Substitutions in a minibinder against SETD9

The target was human SET domain-containing protein 9 (SETD9).

Target sequence: MPGRLLRGLWQRWRRYKYRFVPWIALNLSHNPRTLRYVPEESKDKVISDEDVLGTLLKVFQALFLNDFNKQSEILSMLPESVKSKYQDLLAVEHQGVKLLENRHQQQSTFKPEEILYKTLGFSVAQATSSLISAGKGVFVTKGLVPKGAVVSMYPGTVYQKYEPIFFQSIGNPFIFRCLDGVLIDGNDKGISKVVYRSCNGRDRLGPLKMSDSTWLTSEIHNPLAVGQYVNNCSNDRAANVCYQEFDVPAVFPIELKQYLPNIAYSYDKQSPLRCVVLVALRDINQGEELFSNYYTIVS

Starting binder sequence: SKVRVTIEGSDPEKVREIVDRAVEIAEELGGEVVIYIEMKGDEFKVYIVVEGLSEEDAKRLAEEIRKIAEELGVKVEVKIKPEK

All structures and outcomes here were predicted by computer, and none was measured in an experiment.

The first design carried V33L, in the binder's second strand, and was expected to make little difference. Val33 lay against target Val194, and leucine kept the same partner, although the binder shifted on the target. The longer side chain found nothing new to touch, and the starting sequence remained the current lead.

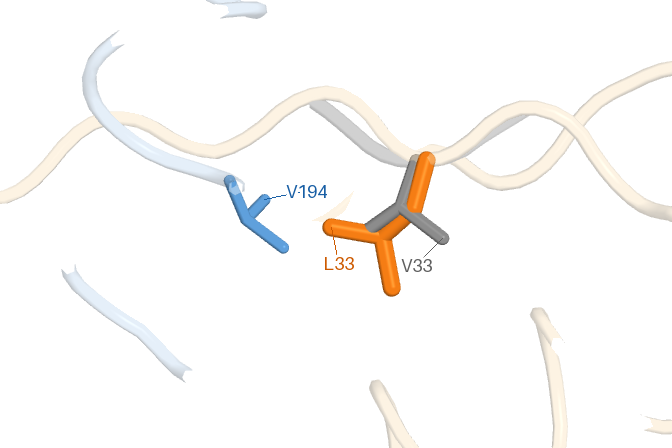
V33L beside target Val194, with the old side chain in gray, the new one in orange and the target in blue. Only one of the repeated predictions is pictured each time, with dashes for its possible hydrogen bonds; the text counts only contacts that most of the models share.

K40S, farther along that strand, was expected to hurt and was dropped. Neither lysine nor serine made lasting contact with the target. Elsewhere, binder Pro12 gained target Leu26 and Phe167, and binder Glu13 also reached Leu26, so the contacts did not explain the setback.

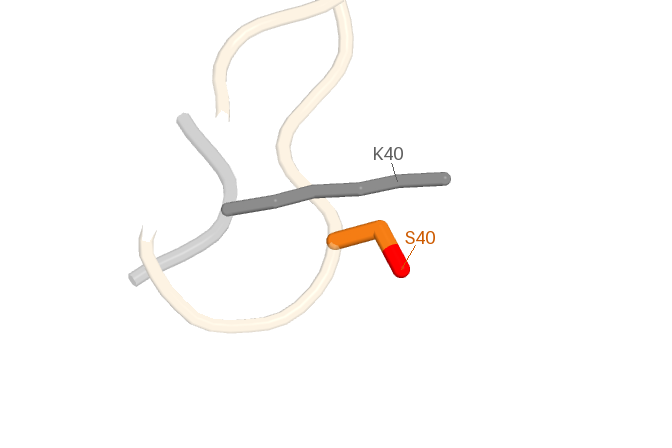
K40S, with no target residue near enough to be drawn.

The next design combined V23I in the first helix with V34Y and E38R in the second strand, a set expected to help greatly. Val23 had touched only target Val194, whereas isoleucine spanned both Ile191 and Val194. Val34 had just grazed target Ser198, while tyrosine rested against target Arg197. Position 38 hardly reached target Phe166 before or after. Fuller coverage of this target helix was a plausible reason, since isoleucine adds nonpolar surface and an aromatic ring can lie along an arginine side chain, but no substitution was tested alone. All three passed into the current lead.

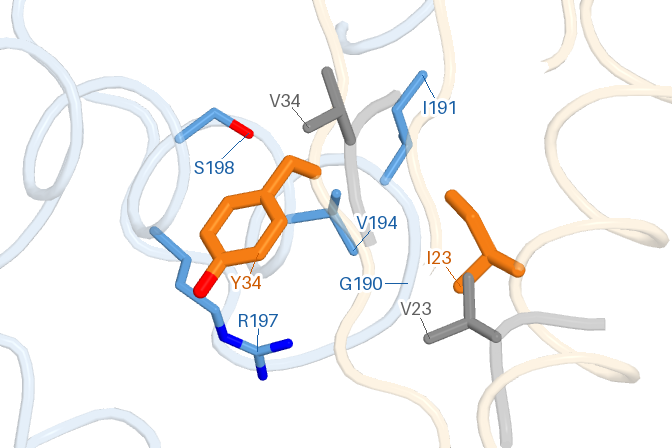
V23I and V34Y with target Gly190, Ile191, Val194, Arg197 and Ser198.

F44W and Y47K, both in the third strand, were together expected neither to help nor to hurt. Tryptophan kept the contacts of Phe44 with target Phe166 and Phe167 and added target Arg15, while position 47 stayed out of the interface. Binder Glu13 gained packing and a hydrogen bond with target Tyr18, and binder Arg16 reached target Ile191. However, binder Ile37 lost its backbone hydrogen bond to target Tyr265, and binder Met39 left Phe166. Gains and losses may have cancelled, and the pair was not adopted.

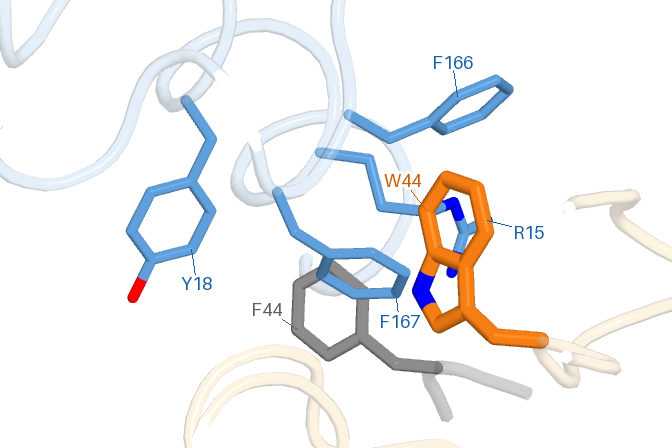
F44W among target Arg15, Tyr18, Phe166 and Phe167.

Pairing F44W with M39Y, in the second strand, was expected to leave matters about the same. Tyr39 lay against target Tyr18, where methionine had met target Phe166. Trp44 also reached Tyr18 while holding both target phenylalanines, but binder Ile37 came away from Phe166. The larger rings seemed mainly to redistribute the packing, and the current lead stood.

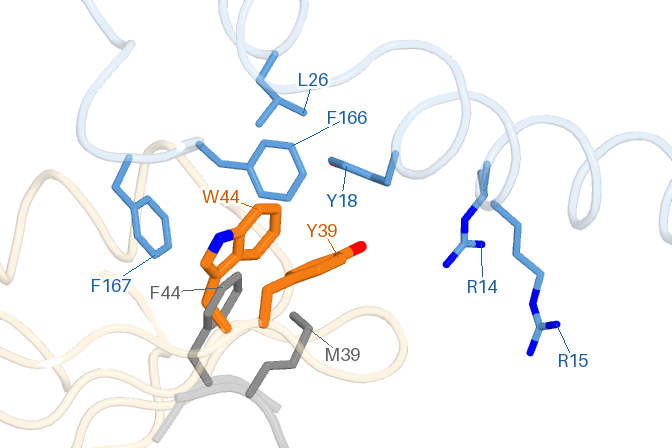
F44W and M39Y with nearby target residues, including Tyr18, Phe166 and Phe167.

A design with V15I in the first helix, K40S and F44W was expected to help slightly. Ile15 met target Phe167 as valine had, Trp44 retained target Phe166 and Phe167, and Ser40 had no steady partner. Binder Ile37 lost its backbone hydrogen bond to target Tyr265. Somewhat larger nonpolar side chains may have fitted more snugly around Phe167, though the credit could not be assigned to one position. This became the current lead, carrying K40S forward even though that substitution had been unfavorable alone.

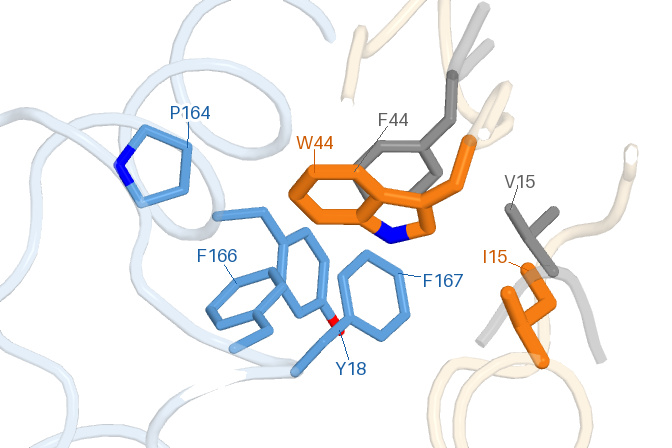
F44W and V15I with target Tyr18, Pro164, Phe166 and Phe167.

E13L and V19I in the first helix came with E32Y and V49T in the second and third strands, and little net effect was expected. Glu13 had skimmed target residues Leu28 to Asn31, and leucine only skimmed target Ile170. Ile19 stayed on target Ile191, Tyr32 settled against target Arg197 where glutamate had scarcely reached, and position 49 remained without a partner. Binder Ile37 regained its bond to target Tyr265 and binder Asp42 formed a salt bridge with target Arg14, but binder Val46 left target Phe167, perhaps offsetting those gains. The design was set aside.

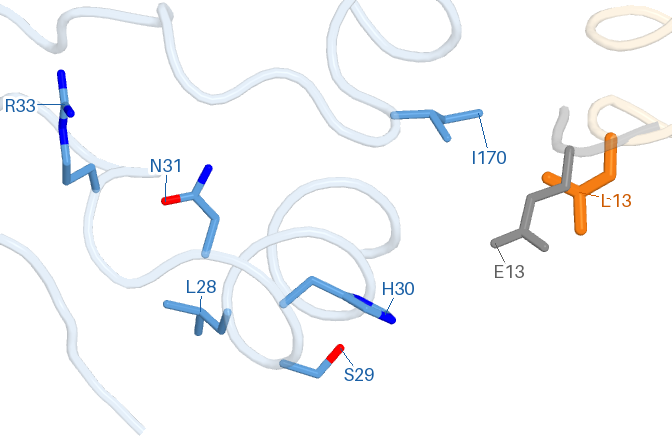
E13L with target Leu28, Ser29, His30, Asn31, Arg33 and Ile170.

Together, E32Y and M39Y were expected to hurt slightly. This time Tyr32 found no stable contact. Met39 rested on target Tyr18 in the current lead, but tyrosine merely brushed target Pro164, and binder Arg16 lost its hydrogen bond to the backbone of target Ile170. These losses apparently outweighed new contacts elsewhere, including a salt bridge from binder Glu13 to target Arg33. The current lead was unchanged.

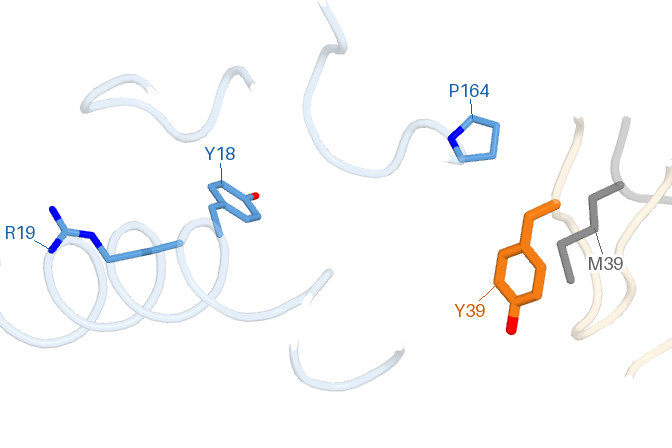
M39Y near target Tyr18, Arg19 and Pro164.

Another design joined V19I to the second-strand substitutions Y36W and M39Y, and it was expected to hurt. Ile19 added target Phe167 to its contact with Ile191, and Tyr39 added target Phe166 to Tyr18. Trp36 gave up the faint contact of tyrosine with target Ser198. Binder Glu13 and Asp42 gained partners, but binder Arg16 again lost its bond to target Ile170, and binder Val46 parted from Phe167. The added bulk may have unsettled neighboring contacts, though no single cause could be identified. The design was not kept.

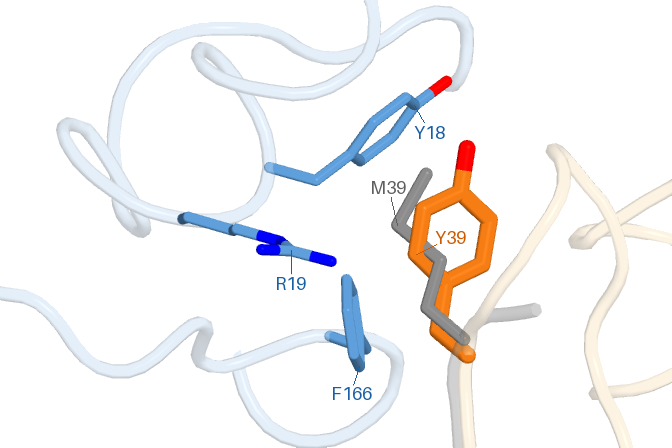
M39Y near target Tyr18, Arg19 and Phe166.

M39W, accompanied by K45T and Y47K in the third strand, was expected to hurt as well. Trp39 exchanged target Tyr18 for target Trp10, Trp13 and Lys17, while positions 45 and 47 had no steady contact in either form. Despite some gains, such as a salt bridge from binder Glu32 to target Arg197, binder Arg16 and Val46 both stopped packing against target Phe167. Poorer coverage of that ring was one possible explanation. None of these substitutions went forward.

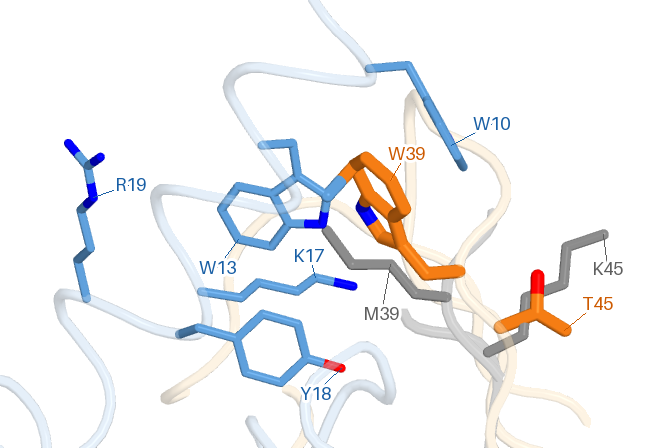
M39W and K45T with target Trp10, Trp13, Lys17, Tyr18 and Arg19.

The combination of E13L, Y36W and M39Y was expected to help. Where Glu13 had only grazed the target, leucine lay against target Phe166, a natural match between nonpolar side chains. Tyr39 kept target Tyr18, and Trp36 had no stable partner. Binder Arg16 lost its bond to target Ile170 here too, so that loss alone was unlikely to explain the earlier setbacks. The unfavorable design with Y36W and M39Y differed from this one only in having Glu13 and Ile19. That suggested a role for Leu13 on Phe166 without isolating it, and E13L had earlier been part of a neutral design in which it missed that ring. All three substitutions joined the current lead.

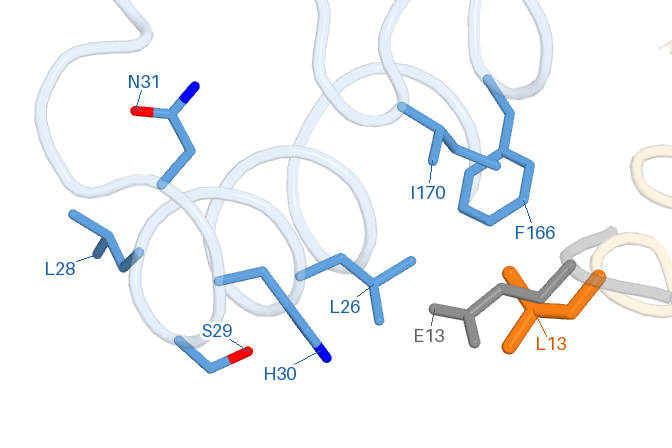
E13L with surrounding target residues, including Leu26, Leu28, Phe166 and Ile170.

On its own, I35P in the second strand was expected to hurt. Ile35 had nestled against target Ile191, Val194 and Val195 and made a backbone hydrogen bond to target Ser198. Proline lost both Val195 and that bond. The binder also moved, with its Pro12 leaving target Phe166 and Phe167 for Ile170 and its Val19 leaving Ile191, although its Arg16 gained hydrogen bonds to the target backbone. Proline lacks an amide hydrogen and fits strands poorly, which probably accounted for the disruption. Ile35 was retained.

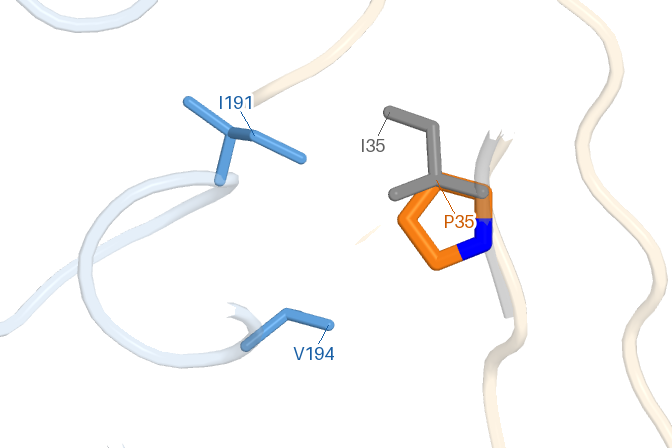
I35P beside target Ile191 and Val194, with the old binder superimposed on the new pose.

For V19I, W36I and the third-strand substitution E43R, no appreciable change was expected. Ile19 touched target Ile191 just as valine had, and positions 36 and 43 had no lasting contacts before or after. Binder Arg16 traded its packing on Ile191 for the hydrogen bond to target Ile170, and binder Val33 lost a backbone hydrogen bond to target Arg197. The current lead stayed in place.

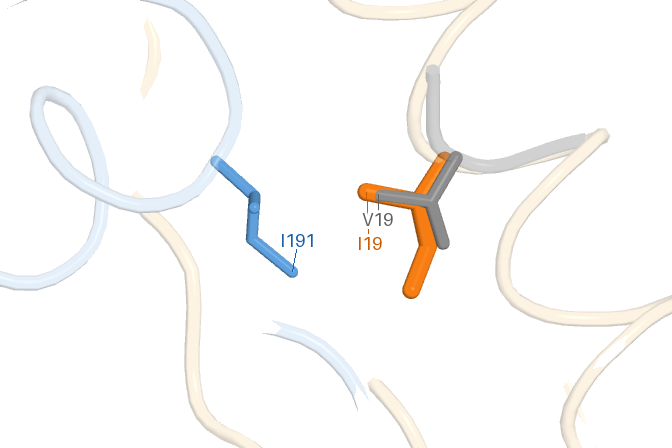
V19I beside target Ile191.

I15Y, in the first helix, was expected to hurt. Tyrosine still met target Phe167, but binder Arg16 no longer lay against that ring or target Ile191, and binder Val33 lost its bond to target Arg197. New contacts, including binder Pro12 with target Tyr18, did not compensate. Since valine and isoleucine had both been accommodated here, tyrosine was probably too large or too polar for the space, and Ile15 was kept.

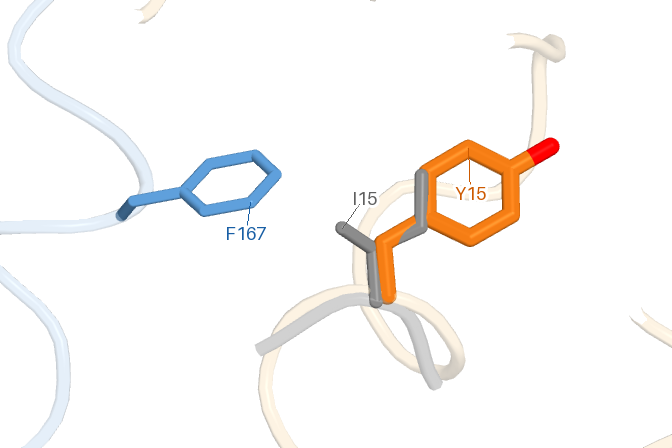
I15Y beside target Phe167.

The best design overall carried E13L, V15I, V23I, V34Y, Y36W, E38R, M39Y, K40S and F44W. Relative to the start, these substitutions were together expected to help greatly, and the interface was predicted with confidence.

Best binder sequence: SKVRVTIEGSDPLKIREIVDRAIEIAEELGGEVYIWIRYSGDEWKVYIVVEGLSEEDAKRLAEEIRKIAEELGVKVEVKIKPEK

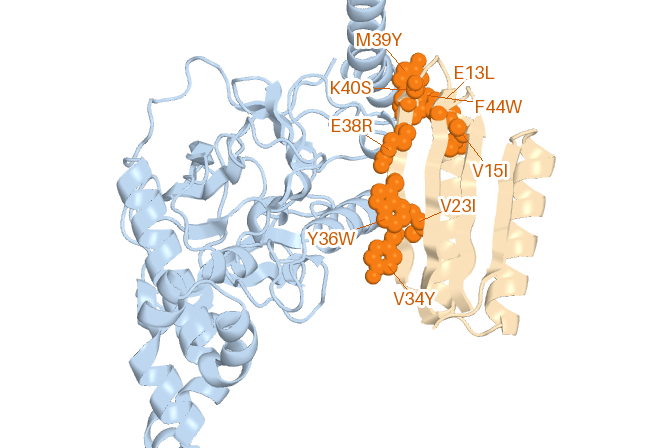
The whole final complex, with the target in pale blue, the binder in pale orange and side chains that differ from the start as orange spheres.

The predictions favored a binder that covered two nonpolar patches on SETD9. Around target Phe166 and Phe167, the best design placed Pro12, the aliphatic Leu13, Ile15, Ile37 and Val46, and the aromatic Trp44, with its Arg16 both packing on Phe167 and bonding to its backbone. On target Ile191, Val194 and Val195, the favored binder side chains were branched and nonpolar: Val19, Ile23, Val33 and Ile35. Beside them, the ring of binder Tyr34 lay along target Arg197 and Ser198, which also formed hydrogen bonds with the backbone of binder positions 33 and 35. Binder Tyr39 and Trp44 met target Tyr18, and binder Asp42 paired with target Arg14.

The predictions argued against proline at binder position 35, tyrosine at 15 and serine at 40 as a lone change, and less clearly against tryptophan at 39, which was tried only in combination. Enlarging binder Val19 or Val33 showed no evident benefit. Overall, they favored added nonpolar contact that left target Phe167 well covered and the binder's second strand hydrogen-bonded to target Ser198.